A tryptophan closes the chain of the target, the sulfurtransferase complex subunit TusB from Zhongshania, and brings both a broad aromatic ring and the end of the backbone to a site built from helices, strands and loops. The binder is a helical minibinder of 90 residues. All structures here are modelled, and every stated effect on binding comes from calculation rather than laboratory measurement.

Target sequence: MRLHILNSPESLSRCQSLLVETDSLIFIEDAAVLACRQLSGVNADISLYALDDDLKRRGIIAASNVNAVTMEEFVDLCAEHSQCLSW

Starting binder: SKKASEFFRELLQFQSEIFEFVVSARRQGPEDFEERLSEPSEELKEKLRFRLKEHSVSRQSRSAFRTALRIFDRDLDSNVEEYRRAFRRQ

The two are predicted to dock like this:
Amino acid sequence: MRLHILNSPESLSRCQSLLVETDSLIFIEDAAVLACRQLSGVNADISLYALDDDLKRRGIIAASNVNAVTMEEFVDLCAEHSQCLSW
Amino acid sequence: SKKASEFFRELLQFQSEIFEFVVSARRQGPEDFEERLSEPSEELKEKLRFRLKEHSVSRQSRSAFRTALRIFDRDLDSNVEEYRRAFRRQ
């Protein structure tokens, strides 16, 4: 199970074909805009996260299926996954 | 803390540079992608490893920082291979 770290809206298309149902996505930086968008073609079993600091700086309210996390929780997510990739 | 947050973001930026390097190699042409990627990606990985070691020696003992450094060092080689596979299919 892998944690995919997305830092731009374009990051999703870069990794989307590699996603498996046990994977997670985290939206940081400019990818925070994805936290309030419908994500076509993303398996519903994939866990979705967003860095709360980045949501707040951009005035974004995340969708109910996106878990807002602190920086400390983000580090814990990285430790819990077997691999972390930035796209 | 703000300092811890900035350090973690720096490590994330290093990881993203590996991806951007692979993208650049692919954009230069598909014919020699595997060869073009192999040698320069090893050089970039060694630079990242050196910076990770440098940070681990000079940083405070806070557990979260050591955990972040260990995670990114753990995944360095496997991430290059995953990016390779992603662009090989295109």

Each mutant is compared with the parent sequence, meaning the best design up to that point, and mutations are always in the binder. The starting design cannot be placed on the target with confidence, so its residues have no assignable contacts.

The first mutant combines Leu12→Asn and Gln15→His in helix 1 with Asn79→Phe and Glu82→Tyr in helix 3. Predicted affinity is lower. The binding mode remains uncertain, and no contact accounts for the decline.

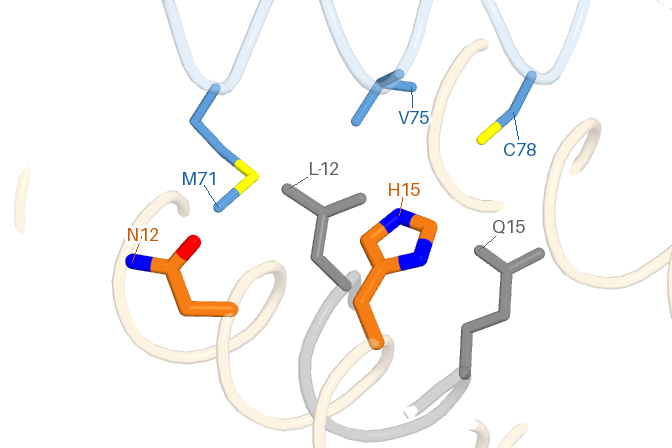
Leu12→Asn and Gln15→His overlaid near target Met71, Val75 and Cys78, with old side chains gray, new ones orange and target residues blue. Throughout, dashed lines are the polar contacts of just the one model drawn; the text goes by what most predictions agree on, which may be fewer bonds.

Ile71→Leu and Asp75→Leu, both in helix 3, reshape a hydrophobic side chain and replace an acid with a hydrophobic one. The pair lowers predicted affinity. The extra nonpolar surface does not settle the binder into a reliable position.

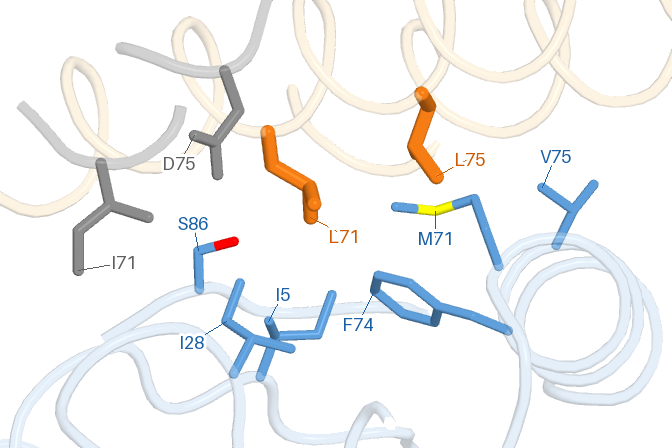
Ile71→Leu and Asp75→Leu overlaid near target Ile5, Met71, Phe74 and Val75.

Phe19→Glu puts a negative charge in helix 1, while Arg74→Ser takes a positive one from helix 3. This mutant also has lower predicted affinity, and its placement is too doubtful to show why.

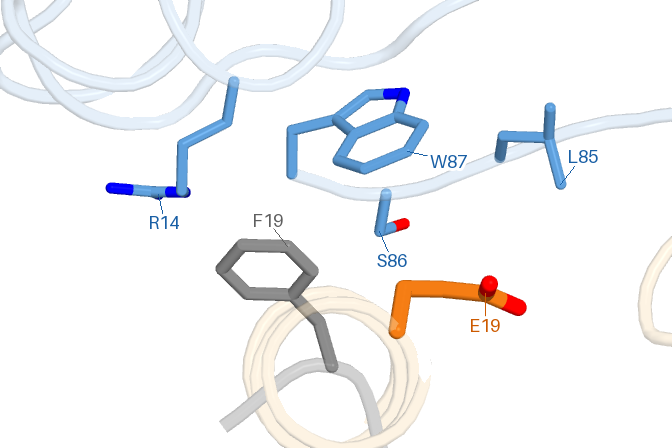
Phe19→Glu with target Arg14, Leu85, Ser86 and Trp87.

Arg74→Phe, made alone, exchanges that same arginine for an aromatic ring. Predicted affinity falls. There is still no dependable complex to interpret, and the starting design remains the parent sequence.

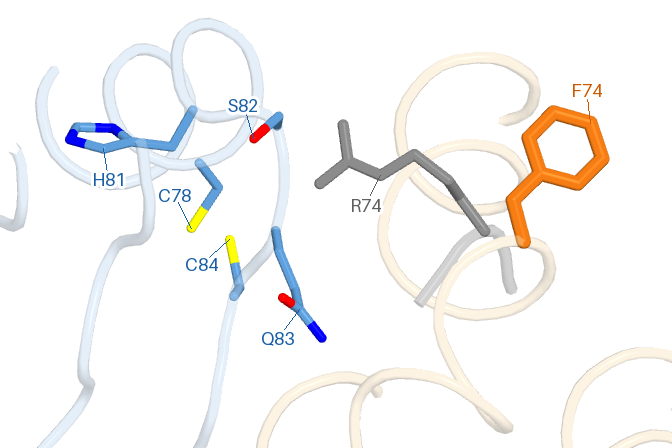
Arg74→Phe with target Cys78, His81, Gln83 and Cys84.

Val23→Glu replaces a β-branched residue in helix 1 with an acid. Predicted affinity is higher, and this mutant becomes the parent sequence. The binder now takes up a defined position, although Glu23 has no persistent partner on the target. Contacts do not explain the gain, but glutamate generally suits a helix better than valine, which may help.

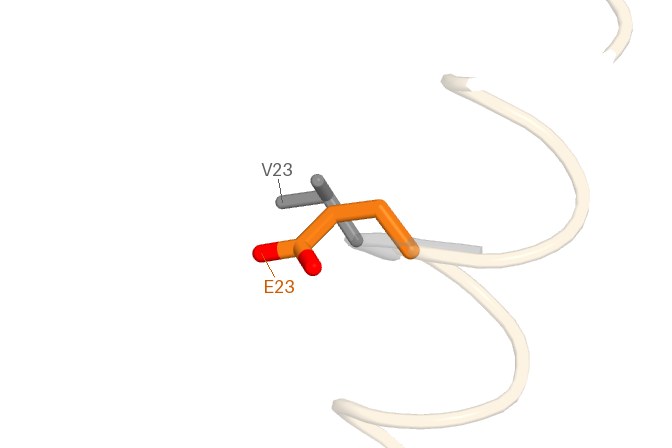
Val23→Glu, with no target residue near enough to draw.

The next mutant carries Ala4→Leu, Gln13→Arg and Phe19→Ala in helix 1, plus Ser63→Arg in helix 3. Of the old residues, only Phe19 has steady contacts, resting against target Arg14 and Trp87. Predicted affinity is much higher, and all four mutations enter the parent sequence.

Arg13 forms a salt bridge with target Glu29, Ala19 grazes target Arg14 and Ser86, Arg63 brushes target Asp76, and Leu4 makes no lasting contact. Target Arg14 now pairs with binder Glu23 and lies against binder Phe87, while binder Gln15 loses a hydrogen bond to the backbone of target Cys84. Removing the ring at position 19 may let Arg14 reach these new partners, but no single mutation can be credited.

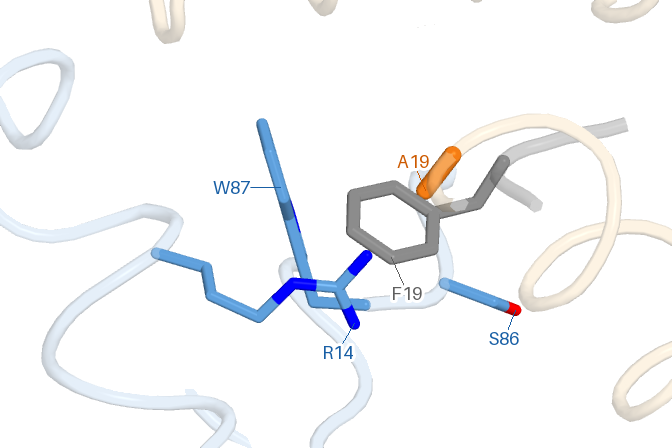
Phe19→Ala with target Arg14, Ser86 and Trp87.

Gln15→Asn shortens a helix 1 side chain that lies against target Ser86 and hydrogen-bonds to it. Predicted affinity is essentially unchanged, and the parent sequence keeps Gln15. Asn15 only skims target Cys84 and Ser86. Meanwhile binder Leu4 gains contact with target Glu72, and binder Phe87 leaves target Arg14. The hydrogen bond seems dispensable here, or else its loss is offset.

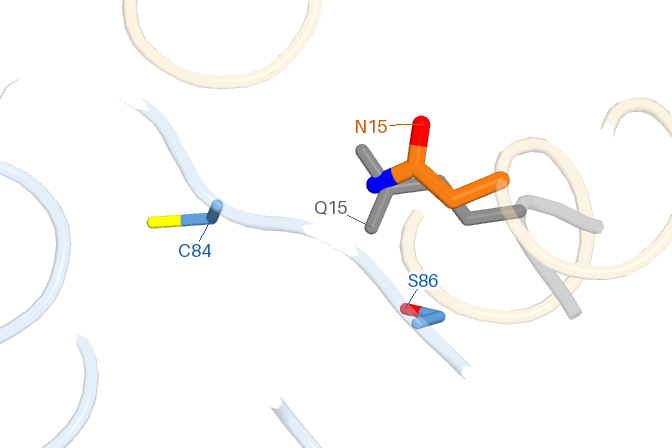
Gln15→Asn with target Cys84 and Ser86.

Leu12→Val, Arg13→Asp, Ser78→Gln and Asn79→His alter both helix 1 and helix 3. Leu12 sits against target Ile5 and Phe74, and Arg13 pairs with target Glu29. Ser78 and Asn79 hydrogen-bond to target Gln83, with Asn79 also bonding to the backbone of target Cys84 and touching Leu85. Predicted affinity drops sharply, and the binder no longer has a reliable position. Valine may underfill the hydrophobic patch, aspartate could repel Glu29, and the larger polar residues may misalign the hydrogen bonds.

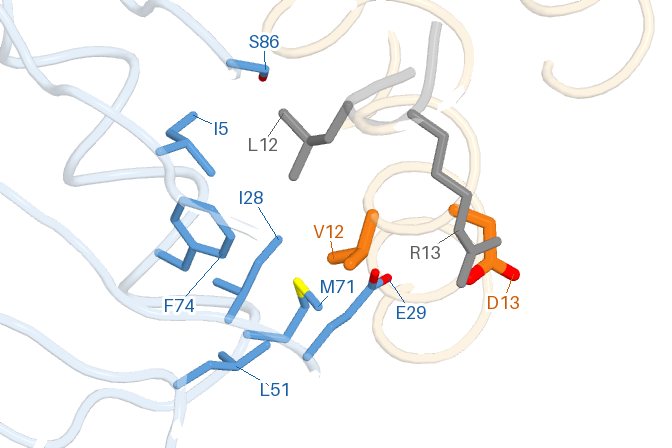
Leu12→Val and Arg13→Asp overlaid near target Ile5, Glu29 and Phe74.

Ala86→Glu changes a small helix 3 residue tucked against target Leu18 and Trp87. The mutant has far lower predicted affinity. Glu86 keeps those neighbours and even adds a hydrogen bond to target Ser17, but binder Ser78 loses its backbone bond to target Gln83 and binder Phe87 parts from target Arg14. A larger, charged side chain probably fits this nonpolar spot poorly and shifts the helix, costing more than the new bond returns.

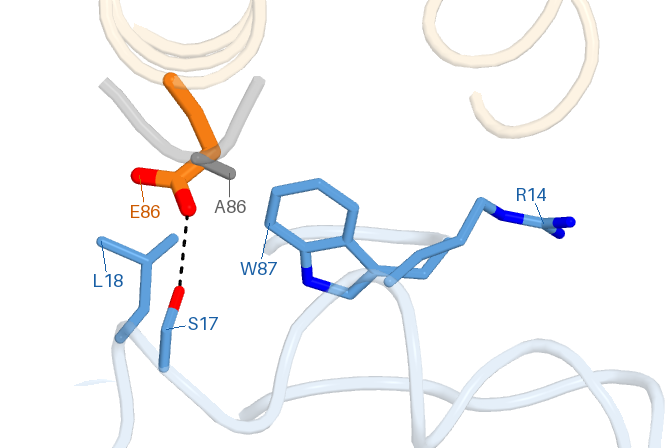
Ala86→Glu with target Arg14, Ser17, Leu18 and Trp87.

Asn79→His and Glu82→His lie a turn apart in helix 3. Asn79 hydrogen-bonds to target Gln83 and the Cys84 backbone, Glu82 forms a salt bridge with target Arg2, and both touch target Leu85. Predicted affinity is much lower, with no trustworthy model of the complex. Histidine cannot supply the negative charge for Arg2, and its ring may not reproduce the bonding geometry of asparagine. Either could be responsible.

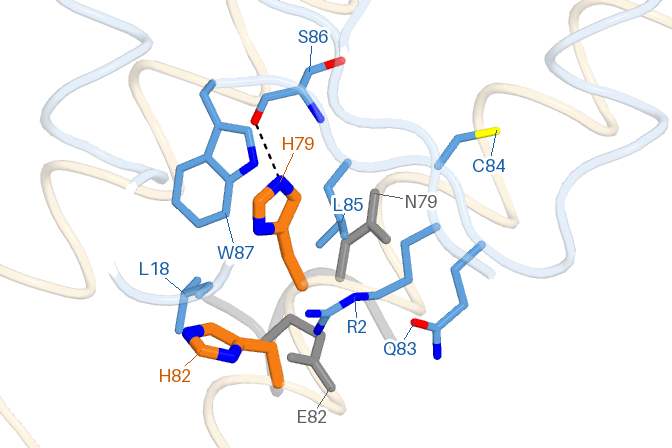
Asn79→His and Glu82→His with target Arg2, Gln83, Cys84 and Leu85.

Another mutant joins Arg9→Ala and Gln15→Glu in helix 1 to Tyr83→Val and Phe87→Asn in helix 3. Arg9 forms salt bridges with target Glu29 and Asp54 and leans on Met71, though it is close to the like charge of target Arg57. Gln15 bonds to target Ser86. Tyr83 covers target Leu85, Ser86 and Trp87 and bonds to the Ser86 backbone, while Phe87 meets target Arg14 and Trp87. The result is a steep fall in predicted affinity and an undefined binding mode. Losing the salt bridges together with the aromatic cover around Trp87 is a plausible cause.

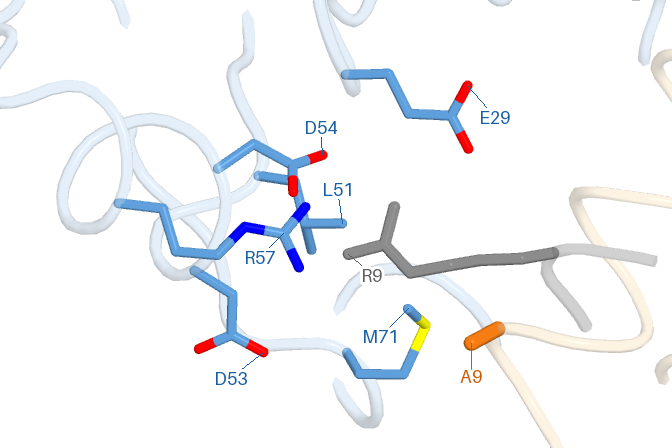
Arg9→Ala overlaid near target Glu29, Asp54, Arg57 and Met71.

Arg9→Trp, Gln15→Tyr, Arg74→Leu and Arg85→Ile make the binder more hydrophobic. Arg9 and Gln15 have the contacts just described, Arg74 hydrogen-bonds to the backbone of target Cys78 and His81, and Arg85 touches target Leu18 while sitting near the positive target Arg2. Predicted affinity is far lower, and the complex becomes uncertain. Any relief of charge repulsion is probably outweighed by lost salt bridges and backbone bonds, or by crowding from the new rings.

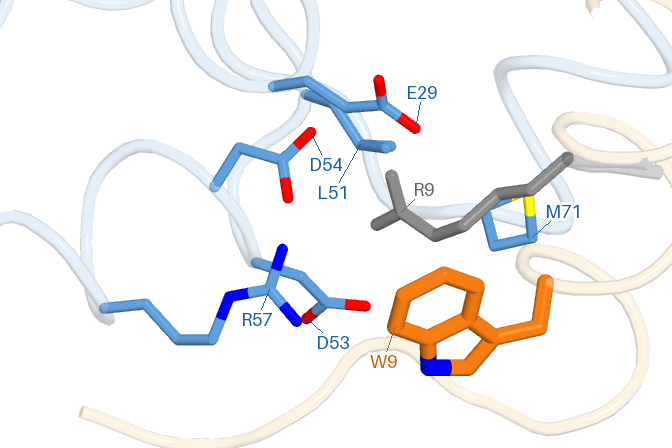
Arg9→Trp overlaid near target Glu29, Asp54, Arg57 and Met71.

Leu12→Asp, Gln15→Ile, Glu82→Tyr and Tyr83→Leu replace residues that contact, respectively, target Ile5 and Phe74, Ser86, Arg2 and Leu85, and the stretch from Leu85 to Trp87. These mutations greatly lower predicted affinity and leave no convincing placement. Burying aspartate against a hydrophobic patch is likely to be costly. The mutant also gives up the acid facing Arg2 and the side chains that bond to Ser86, so the cause cannot be narrowed down.

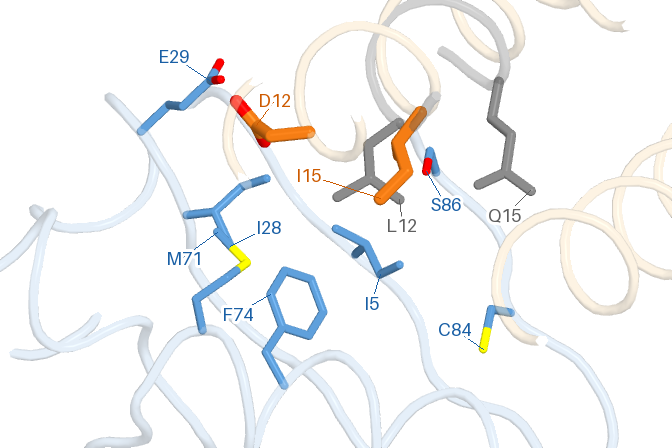
Leu12→Asp and Gln15→Ile overlaid near target Ile5, Phe74, Cys84 and Ser86.

Glu31→Ser changes a loop residue with no regular target contact, and Ala64→Arg changes a helix 3 residue that just reaches target Val75. Predicted affinity rises, making this mutant the parent sequence. Arg64 lies along target Glu72 and forms a salt bridge with target Asp76, and binder Leu4 settles against target Glu72 and Val75. Ser31 stays off the interface. A long, positive side chain suits this acidic helix face and is the likelier source of the gain, though neither mutation is tested alone.

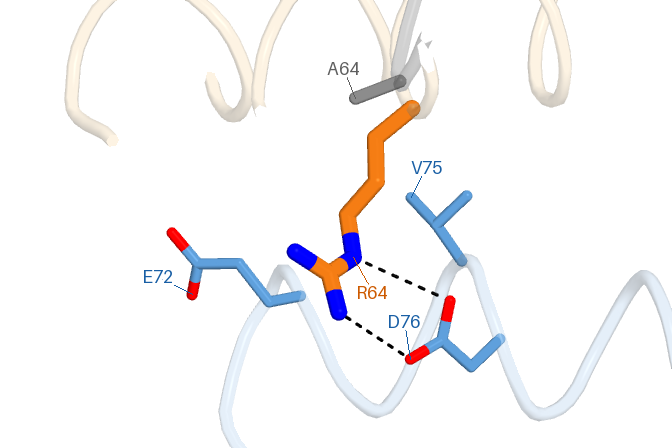
Ala64→Arg with target Glu72, Val75 and Asp76.

Phe14→Glu replaces a helix 1 ring that has no sustained contact with the target. Predicted affinity is much lower. Glu14 makes no contact either, yet the interface rearranges. Binder Ser16 and Ala19 move against target Trp87, and the backbone of binder Leu12 bonds to target Ser86. Binder Leu4 loses target Glu72, Gln15 loses its bond to target Ser86, and Ser78 loses its backbone bond to target Gln83. Phe14 may support the binder's own fold and so hold the contacting helices in place.

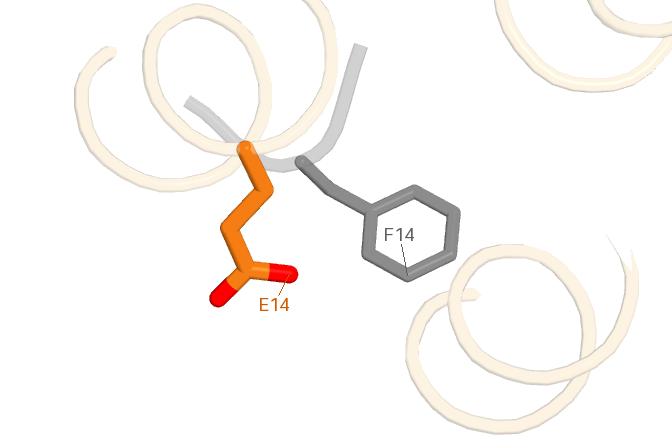
Phe14→Glu, with no target residue within drawing distance.

Ser5→Ala, Ser41→Lys, Glu82→Ala and Ala86→Val are spread over all three helices. Ser5 touches target Met71, Ser41 has no steady partner, Glu82 meets target Arg2 and Leu85, and Ala86 rests on target Leu18 and Trp87. A large decrease in predicted affinity follows. The new residues retain the packing contacts, but the salt bridge to Arg2 is gone and binder Leu4 slips off target Val75. The missing charge pair is a likely contributor, and valine may also be too bulky at position 86.

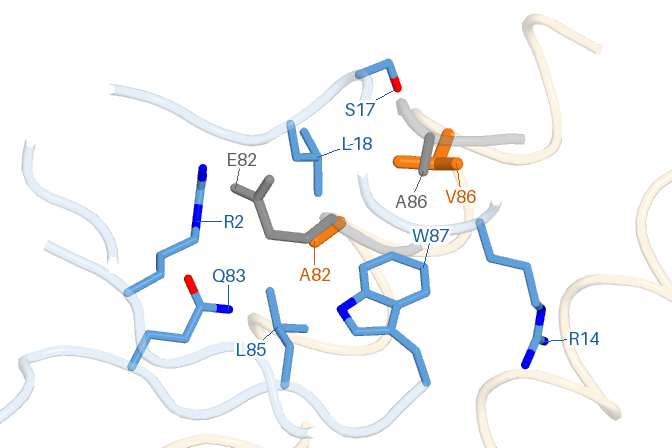
Glu82→Ala and Ala86→Val with target Arg2, Leu18, Leu85 and Trp87.

Ile71→Val, Asp75→Asn, Glu82→Arg and Tyr83→Trp run along helix 3. Ile71 nestles against target Cys78, Ala79 and Cys84, and Asp75 touches target Gln83 and bonds to the Cys84 backbone. Glu82 pairs with target Arg2, and Tyr83 lies on target Leu85 and Trp87 while bonding to the Ser86 backbone. Predicted affinity is far lower, and the binder cannot be reliably placed. The charge reversal opposite Arg2 is the clearest suspect, although the milder substitutions could also disturb a close fit.

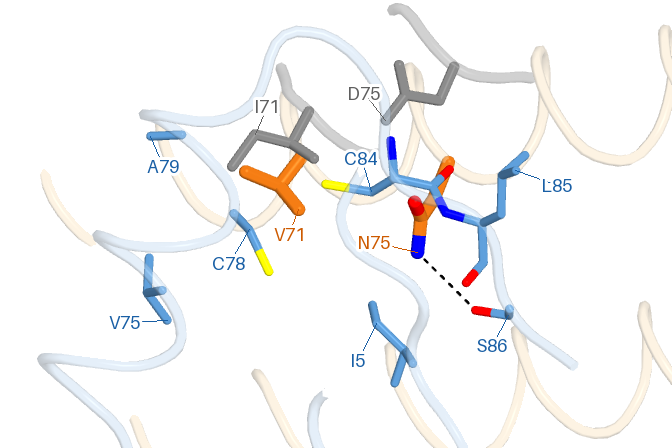
Ile71→Val and Asp75→Asn with target Cys78, Ala79 and Cys84.

Leu4→Ile substitutes an isomer for the helix 1 leucine that rests on target Met71, Glu72 and Val75. Predicted affinity falls a long way. Ile4 holds none of those contacts. In helix 3, binder Thr67 leaves target Val75, Ile71 leaves target Cys78, and Arg74 loses its bond to the target His81 backbone. Farther along helix 1, Ser16 and Ala19 gain contacts with target Trp87, and Glu20 with target Arg14. Branching nearer the backbone apparently fits less well and may tip the binder toward the other end of the site.

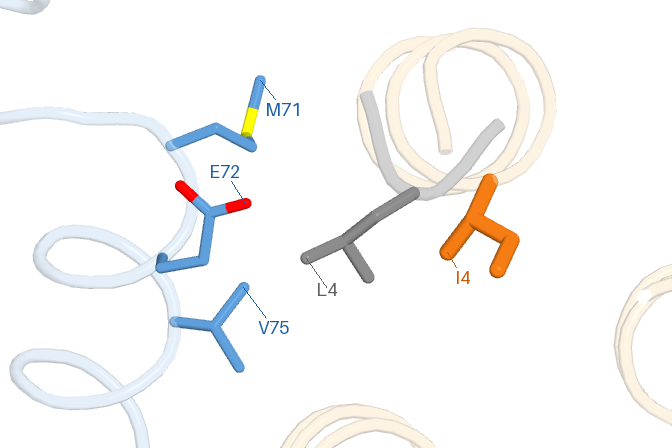
Leu4→Ile with target Met71, Glu72 and Val75.

The best design overall is the Glu31→Ser, Ala64→Arg mutant, which also inherits Ala4→Leu, Gln13→Arg, Phe19→Ala, Val23→Glu and Ser63→Arg. Its predicted affinity is much higher than that of the starting design, and its interface is modelled with confidence.

Final binder: SKKLSEFFRELLRFQSEIAEFVESARRQGPSDFEERLSEPSEELKEKLRFRLKEHSVSRQSRRRFRTALRIFDRDLDSNVEEYRRAFRRQ

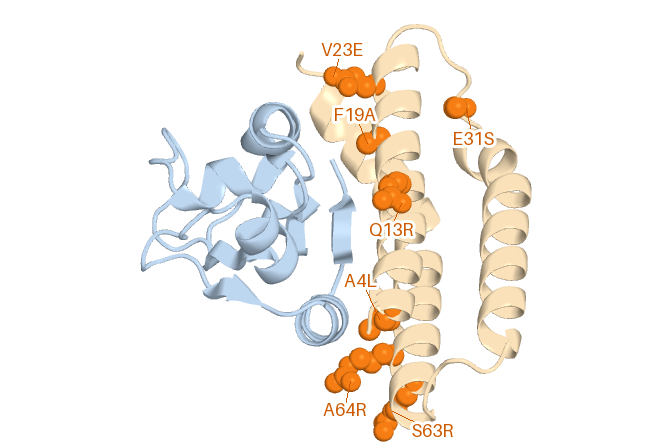
The whole final complex, with the target pale blue, the binder pale orange and side chains that differ from the start shown as orange spheres.

The predictions favor a binder whose helices 1 and 3 cover both nonpolar regions of this site. Over target Ile5, Met71, Phe74, Val75 and Cys78, the modelled interface uses well-fitted hydrophobic side chains at binder Leu4, Phe8, Leu12 and Ile71. Around target Trp87 it uses the aromatic rings of binder Tyr83 and Phe87, with small Ala86 beside target Leu18 and small Ala19 nearby. Between these regions, binder Gln15, Arg74, Asp75, Ser78 and Asn79 provide hydrogen bonds to target His81 through Ser86, largely to the backbone.

Complementary charges are favored around the edges: binder Arg9 against target Glu29 and Asp54, binder Arg64 against target Asp76, and binder Glu23 and Glu82 against target Arg14 and Arg2, respectively. The Arg13 salt bridge does not persist in the final model, so it is a less certain feature.

Single mutations argue most clearly against isoleucine at binder position 4, glutamate at 86, and glutamate in place of Phe14, even though that ring has no steady target contact. Combined mutations suggest, less directly, that predicted affinity is best preserved by keeping Arg9, Leu12, Asn79, Glu82 and Tyr83, and by not trading well-paired polar side chains for hydrophobic bulk.